Substitutions in a nanobody against a GntR family regulator

The target is a GntR family transcriptional regulator from Lactobacillaceae.

Target sequence: MEFKDNIPIYLQIEDLIRNNIVNNEYHLGDKIPSVRELSLELSVNINTVQKAISNLVDDGIVITKRGQGNFVTEDVSVIDKLRDDQIHEIVEEMYYALSALNLDNDQIISKVKTYIEKKGELKNGKRNRNKGFIIQ

Starting nanobody, numbered sequentially like the target: EVQLVESGGGLVQPGGSLRLSCTASGMDFRKYVFGWYRQAPGNQRELAATISDRDNTDYADSVKGRFTISRDKNTVYLQMNSLKPEDTAVYYCHLLRRRYVGIYQDYWGQGTQVTVSS

Predicted complex (target, then binder):
């Protein structure tokens, strides 16, 4: 994994763990690699890894079990909130960007609906060569 | 559009104190990290301190125990005590906006000069 220079490393470790939970690489109650294992795997100072883990514990996403290590929370509502917060961030960014192009709410809804309808057509087996541009 | 307005720089004797402030406008208060970076002549810009929207703080070793970062709503402060000539630099307010997991957007102030004269 390659870290970006302008973002604190501990935040990037937090994001990595959050993403593994949201994408189901880690499940409720799963054991997370130890601070030492993460330090070795990511080539990051052990104190930086500990800071990331401590922040996730403070957020209730990770639970420390004394003598056993760190685990993903078993609280479904915490994980649901984590996912819902990420969805909100994406929708908020979309809304702000489209509003800056002077679309009103009805126009935004219409554009999103049209895009989703075209994606549904692609999923239903209609072959459409989208070389390049739609990948963005 | 996010804008960062810094103040509080200046000239101070060794051992003195300064308080920098930075006010962010045009932003939501969700998922932000404020920071202060500094750049001495001929050097790369380096992190001095950060504070998250959850008030988690971090400090560079060179300033730990002497600098305190704090936040009140959309304003971030850096209290600099026991200043040394090596603290002389342009100090930049930095705001890191999280768009979604792994994606960030940063903003920079224009910088404020801090000079610690021997």
């Amino acid at each position: 994994m390659e870290f970006k220079d302008n973002i604190p490393i501990y935040l990037q470790i937090e994001d990595l763990i959050r993403n593994n939970i949201v994408n189901n690489e880690y499940h409720l109650g799963d054991k997370i690699p130890s601070v030492r294992e993460l330090s070795l795997e990511l080539s990051v100072n052990i104190n930086t890894v500990q800071k990331a883990i401590s922040n996730l514990v403070d957020d209730g996403i990770v639970i420390t079990k004394r003598g056993q290590g760190n685990f993903v929370t078993e609280d479904v509502s915490v994980i649901d909130k984590l996912r819902d917060d990420q969805i909100h961030e994406i929708v908020e960014e979309m809304y702000y960007a489209l509003s800056a192009l002077n679309l009103d709410n009805d126009q935004i809804i219409s554009k999103v609906k049209t895009y989703i309808e075209k994606k549904g057509e692609l999923k239903n087996g209609k072959r459409n060569r989208n070389k390049g541009f739609i990948i963005q | 559009e996010v804008q960062l307005v810094e103040s509080g720089g200046g000239l101070v004797q060794p051992g003195g104190s300064l308080r920098l402030s930075c006010t962010a406008s045009g932003m939501d208060f969700r998922k932000y990290v404020f920071g202060w970076y500094r750049q001495a002549p001929g050097n790369q810009r380096e992190l001095a301190a950060t504070i998250s929207d959850r008030d988690n703080t971090d400090y560079a070793d060179s300033v730990k125990g002497r600098f305190t970062i704090s936040r009140d709503k959309n304003t971030v402060y850096l209290q600099m005590n026991s200043l040394k000539p090596e603290d002389t630099a342009v100090y930049y307010c930095h705001l890191l906006r999280r768009r979604y997991v792994g994606i960030y957007q940063d903003y920079w102030g224009q910088g404020t000069q801090v000079t610690v004269s021997s």

All structures and effects described here are computed by a structure prediction model, and real binding could differ.

What happens when the nanobody takes D58T in CDR2 and R99H in CDR3?

Prediction: The modelled interaction gets weaker. In the starting design, which is the baseline, Asp58 rests against the target's Lys51, and Arg99 forms a salt bridge with the target's Glu93. The mutant cannot be placed reliably, so its contacts are unknown, but losing either charge could plausibly hurt.

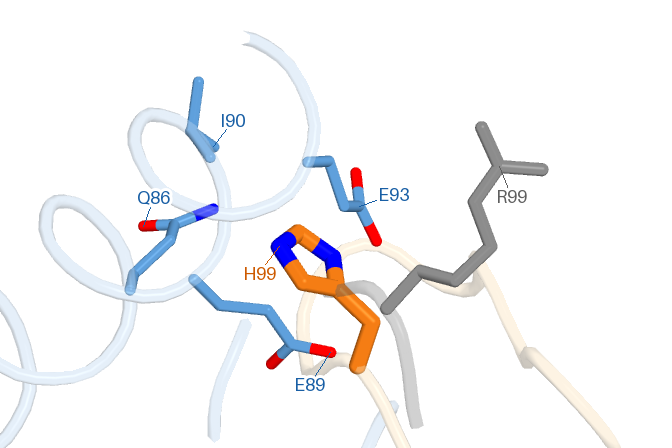
R99H near the target's Glu89 and Glu93, with the old side chain gray, the new one orange and target residues blue. In every panel, a dashed line is a polar contact in that particular model; the discussion ignores those that don't recur across predictions.

What about N56S in CDR2 with R98L in CDR3?

Prediction: This pair weakens the modelled interaction. The baseline's Asn56 hydrogen bonds to the target's Asn55, while Arg98 pairs with the target's Asp15, despite lying near its positive Arg18. Serine has less reach and leucine cannot form a salt bridge, though the mutant's pose is too uncertain to show which matters.

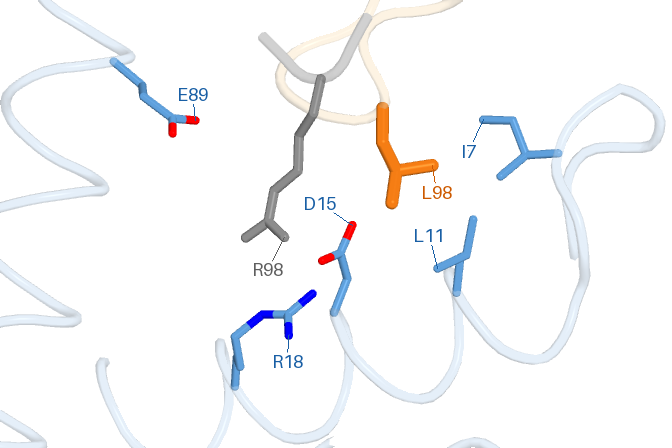
R98L near the target's Asp15 and Arg18.

How does CDR3 respond to R99M and Y104R?

Prediction: The modelled interaction weakens, and no dependable pose emerges. Methionine lacks the charge that Arg99 offers the target's Glu93. Tyr104 lies against the target's Ile7 and hydrogen bonds to its Asp15, and arginine may be a poor substitute for a ring beside that hydrophobic isoleucine.

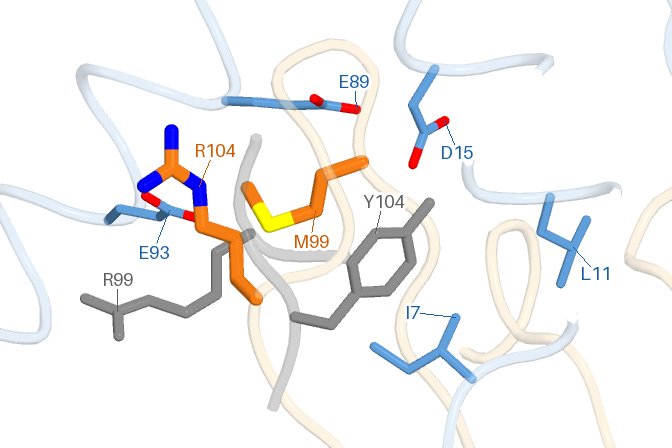
Y104R and R99M with the target's Ile7, Asp15 and Glu93.

What do V101I and Y104W do in CDR3?

Prediction: The modelled interaction gets stronger. Val101 contacts the target's Asp15 and Gln86; Ile101 also reaches Arg18, Asn19 and Val22, and makes a backbone hydrogen bond to Gln86. Trp104 keeps the tyrosine's contact with the target's Ile7 and its hydrogen bond to Asp15, while spreading onto Leu11. The larger side chains probably cover this surface better, outweighing losses such as the salt bridge from the nanobody's Arg97 to the target's Glu93. Both substitutions enter the baseline.

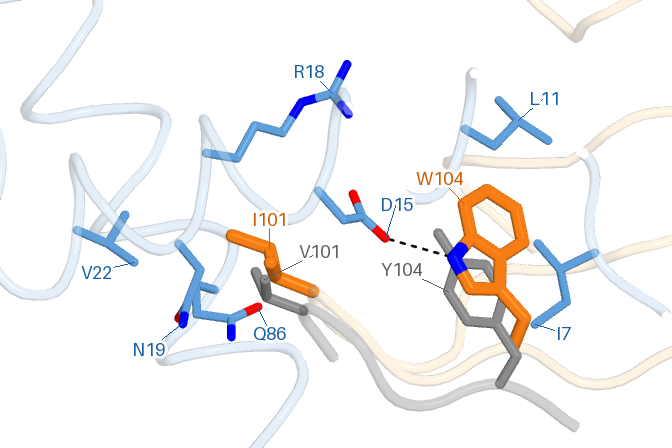
V101I and Y104W among the target's Ile7, Leu11, Asp15, Val22 and Gln86.

What follows from R54K in CDR2 plus R99S and Y100K in CDR3?

Prediction: The modelled interaction becomes much weaker. In the baseline, Arg54 and Arg99 form salt bridges with the target's Asp59 and Glu93, respectively, and Tyr100 lies across its Glu89, Ile90 and Glu93. The mutant shortens one charged side chain, removes another and gives up an aromatic ring. Without a trustworthy pose, these effects cannot be separated.

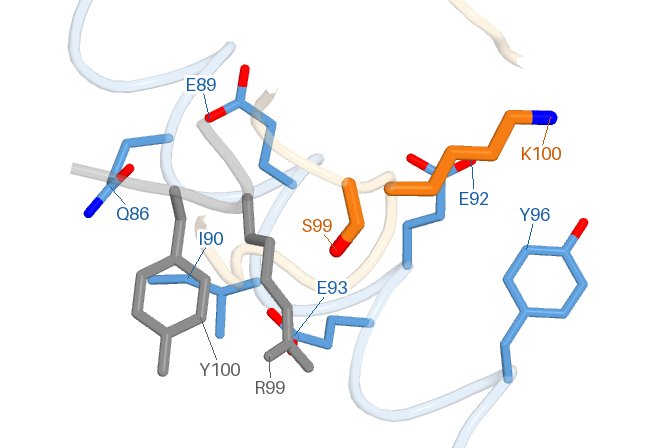
Y100K and R99S, laid onto the baseline's pose, near the target's Glu89, Ile90 and Glu93.

What is the effect of K31R in CDR1 with R98K in CDR3?

Prediction: A weaker modelled interaction results. The baseline's Lys31 pairs with the target's Asp59, and Arg98 with its Asp15 and Glu89; both sit near the target's Arg18. The swaps preserve charge, so reach or hydrogen bonding geometry may matter, but the mutant's placement is too doubtful to tell.

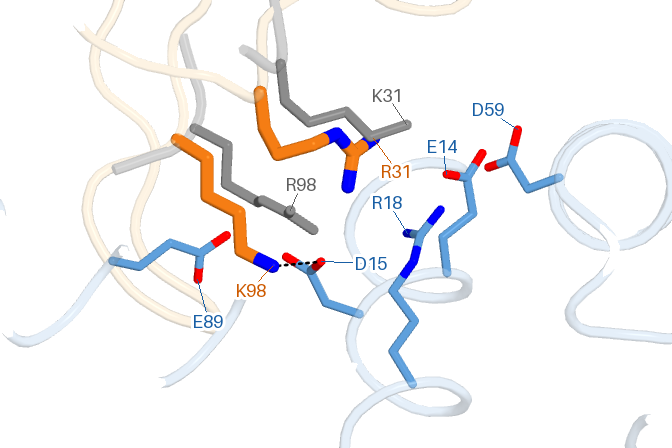
R98K and K31R with the target's Asp15, Arg18, Asp59 and Glu89.

And K31Y in CDR1 with I101D in CDR3?

Prediction: The modelled interaction weakens sharply, leaving no reliable pose. Tyrosine cannot keep the salt bridge from Lys31 to the target's Asp59. Aspartate puts a negative charge where Ile101 nestles against the target's Val22 and acidic Asp15, which would likely cost hydrophobic contact and add repulsion.

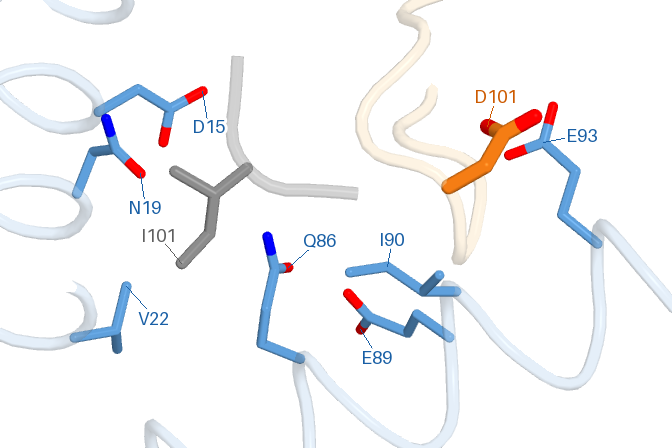
I101D, laid onto the baseline's pose, near the target's Asp15, Val22 and Gln86.

How do N56Q and D58E in CDR2 fare with I103N in CDR3?

Prediction: The modelled interaction gets much stronger. In the baseline, Asn56 and Asp58 only graze the target's Asn55 and Lys51, respectively. Gln56 hydrogen bonds to that Asn55 and leans on Lys51, while Glu58 forms a salt bridge with Lys51. Each is one methylene longer, which seems to bring its polar end within reach. Ile103 has no consistent target contact, and Asn103 just brushes the target's Asp15. The nanobody's Arg97 also regains its salt bridge. All three substitutions carry forward, their individual shares unknown.

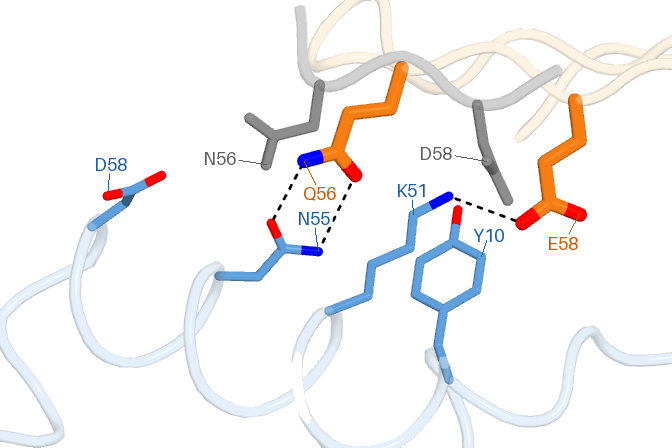
N56Q and D58E beside the target's Lys51 and Asn55.

What if R54S and Q56N in CDR2 accompany R99H in CDR3?

Prediction: The modelled interaction is far weaker. Arg54 lies along the target's Asn55, hydrogen bonds to its backbone and pairs with Asp59, whereas Ser54 makes no lasting contact. Asn56 gives up the glutamine's grip on the target's Lys51 and Asn55. His99 still meets the target's Glu93, with a hydrogen bond replacing the salt bridge. The shortened CDR2 side chains probably account for much of the loss.

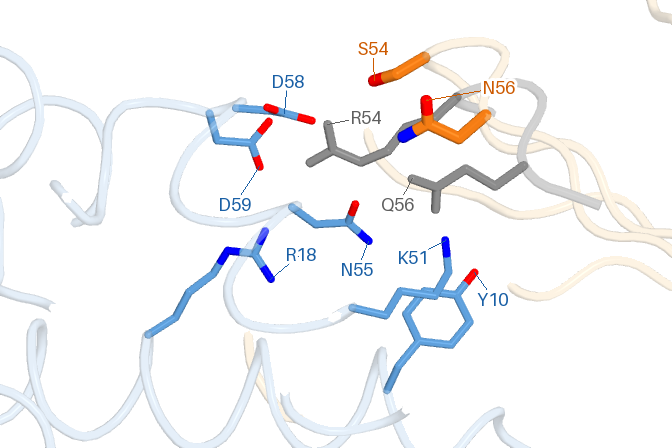
R54S and Q56N near the target's Lys51, Asn55 and Asp59.

What comes of S52D and D53W in CDR2?

Prediction: Together they strengthen the modelled interaction. Ser52 hardly meets the target's Tyr10, but Asp52 hydrogen bonds to it. Asp53 has no regular partner, whereas Trp53 settles against the target's Leu11, a natural match for a large hydrophobic ring. The nanobody's Arg54 trades its hydrogen bond to the target's Asn55 backbone for a salt bridge with Glu14, and its Val33 comes to rest on the target's Pro8. This mutant becomes the baseline.

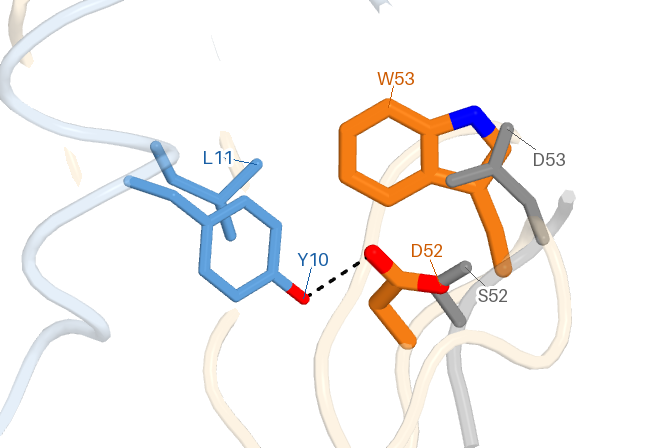
S52D and D53W beside the target's Tyr10 and Leu11.

Where do V33L in CDR1 and R54S in CDR2 lead?

Prediction: They make the modelled interaction much weaker. Leu33 touches the target's Pro8, as valine does. Ser54, however, loses the arginine's salt bridges to the target's Glu14 and Asp59, and the nanobody's Asp52, Gln56 and Thr57 each lose a contact too. This suggests that Arg54 steadies the whole loop, although a contribution from Leu33 cannot be excluded.

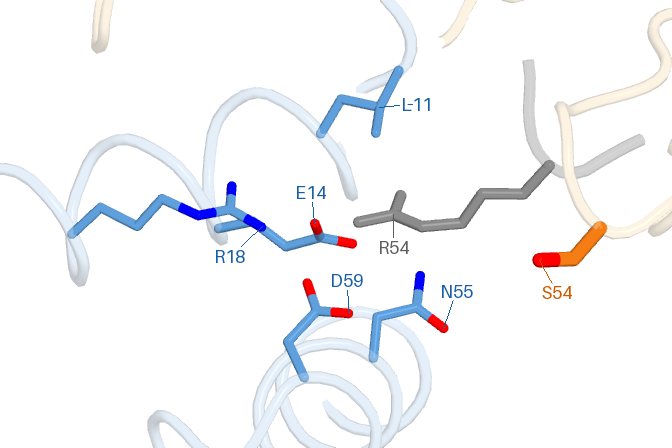
R54S near the target's Glu14, Asn55 and Asp59.

What about Q56D and E58D in CDR2, with R99K in CDR3?

Prediction: The modelled interaction loses strength. Asp56 stays against the target's Lys51 but lacks the glutamine's hydrogen bond to Asn55. Glu58, which now rests on the target's Tyr10, gives way to an aspartate with no stable contact. Lys99 touches the target's Glu93 without the arginine's salt bridge. Insufficient reach is a plausible common cause.

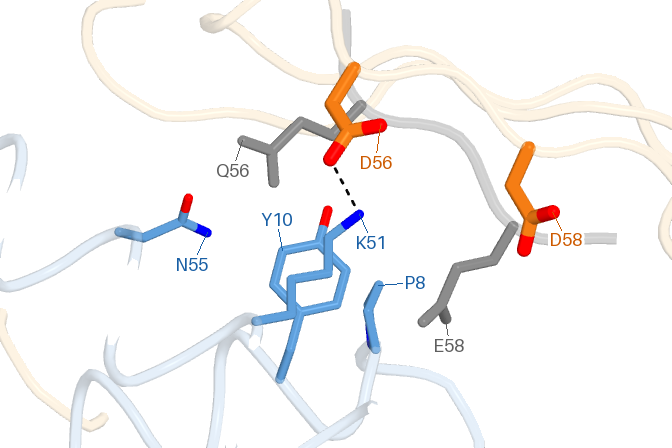
Q56D and E58D near the target's Tyr10, Lys51 and Asn55.

How does the pair R99K and Y100L affect CDR3?

Prediction: The modelled interaction gets weaker. Here Lys99 does keep the salt bridge to the target's Glu93. Leu100 retains the tyrosine's contacts with the target's Glu89 and Ile90 but misses Gln86, and neighboring Ile101 loses its backbone hydrogen bond to that glutamine. The ring may help seat this stretch of the loop.

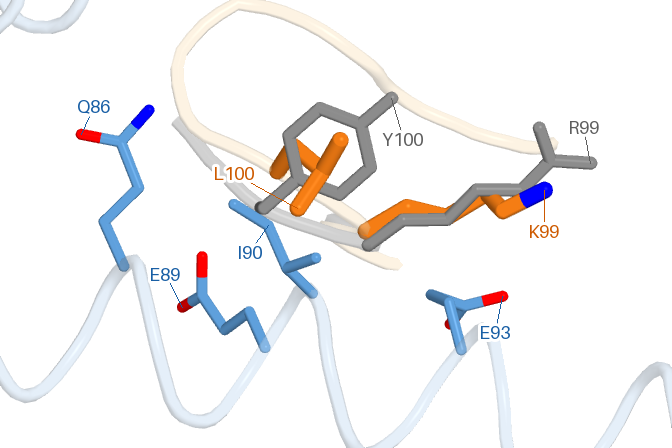
Y100L and R99K with the target's Gln86, Glu89, Ile90 and Glu93.

And R99P with Y100N at the same positions?

Prediction: Here too the modelled interaction weakens. Pro99 touches the target's Glu93 but has no charge to pair with it, and Asn100 falls short of the target's Gln86. The nanobody's Gln105 gains a hydrogen bond to Glu93, apparently too little compensation, while its Arg54 loses the salt bridge to the target's Asp59.

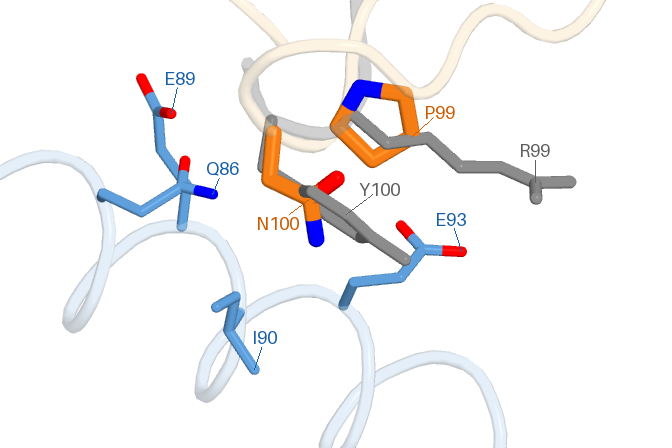
Y100N and R99P near the target's Gln86, Ile90 and Glu93.

What do D52V and Q56D bring to CDR2?

Prediction: The modelled interaction comes out weaker. Val52 cannot make the aspartate's hydrogen bond to the target's Tyr10 and only skims the surface. Asp56 gains a salt bridge with the target's Lys51 but forfeits the bond to Asn55, and the nanobody's Thr57 and Glu58 lose their contacts. One new charge pair seems unable to replace this network.

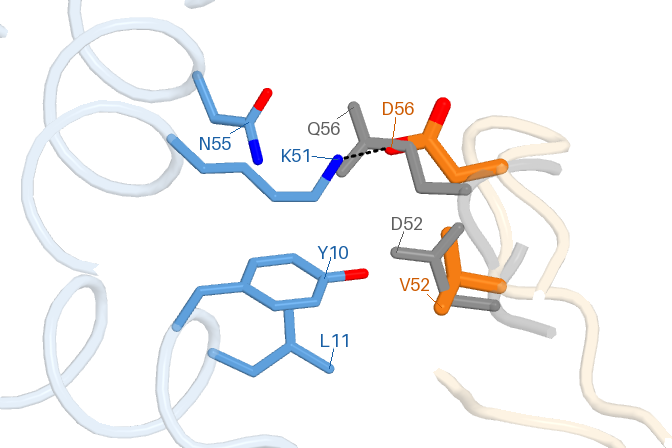
Q56D and D52V with the target's Tyr10, Lys51 and Asn55.

What happens with V33A in CDR1 and R98H in CDR3?

Prediction: The modelled interaction stays about the same, and the baseline is kept. Ala33 loses the valine's contact with the target's Pro8. His98 exchanges salt bridges with the target's Asp15 and Glu89 for a hydrogen bond and close contact with Asp15, and no longer sets a positive charge beside Arg18. The nanobody's Arg99 loses its salt bridge to the target's Glu93, while Tyr100 gains a hydrogen bond there. Gains and losses may simply cancel.

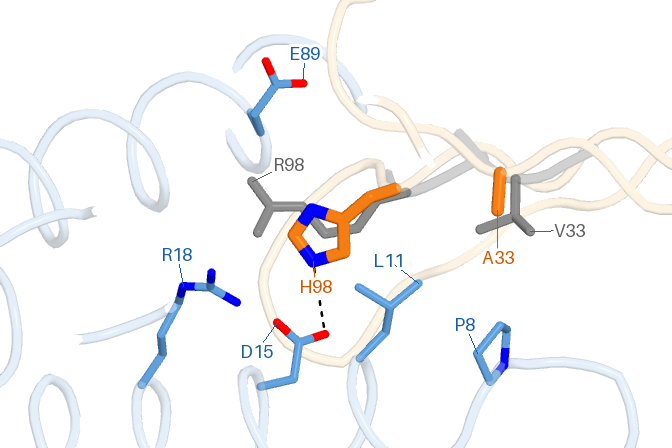
R98H and V33A near the target's Pro8, Asp15, Arg18 and Glu89.

The best design carries S52D, D53W, N56Q, D58E, V101I, I103N and Y104W, and its modelled interaction is much stronger than the starting nanobody's.

Final sequence: EVQLVESGGGLVQPGGSLRLSCTASGMDFRKYVFGWYRQAPGNQRELAATIDWRDQTEYADSVKGRFTISRDKNTVYLQMNSLKPEDTAVYYCHLLRRRYIGNWQDYWGQGTQVTVSS

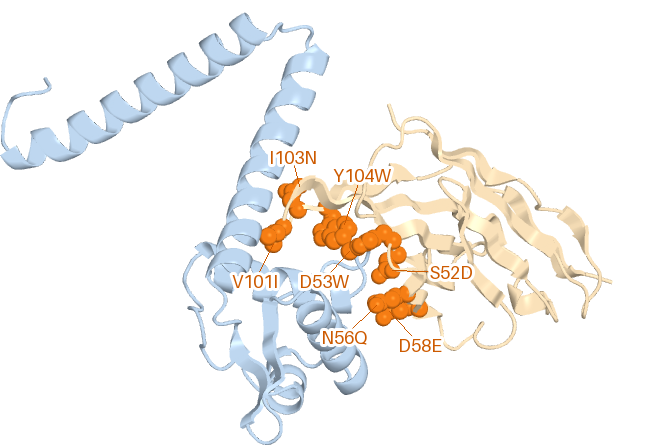
The final complex, with the target pale blue, the nanobody pale orange and side chains that differ from the start as orange spheres.

What does this target want from a binder?

The predictions favor large hydrophobic side chains around the target's Ile7 and Leu11, supplied by Trp104 and Trp53. They also favor Ile101 between the target's Asp15 and Gln86, and an aromatic Tyr100 over its Ile90. In CDR2, they favor Arg54 facing the target's Glu14 and Asp59, Asp52 bonding to its Tyr10, and the longer Gln56 and Glu58 along the surface formed by its Tyr10, Lys51 and Asn55. Arginine is the preferred residue at nanobody position 99, opposite the target's Glu93, while position 98 appears to accept histidine as a partner for the target's Asp15.

The predictions discourage shortening the side chains at nanobody positions 54, 56 and 58, removing the ring at 100, or placing a charge at 101 or 104. Since every mutant combines substitutions, these preferences are inferred from groups of changes.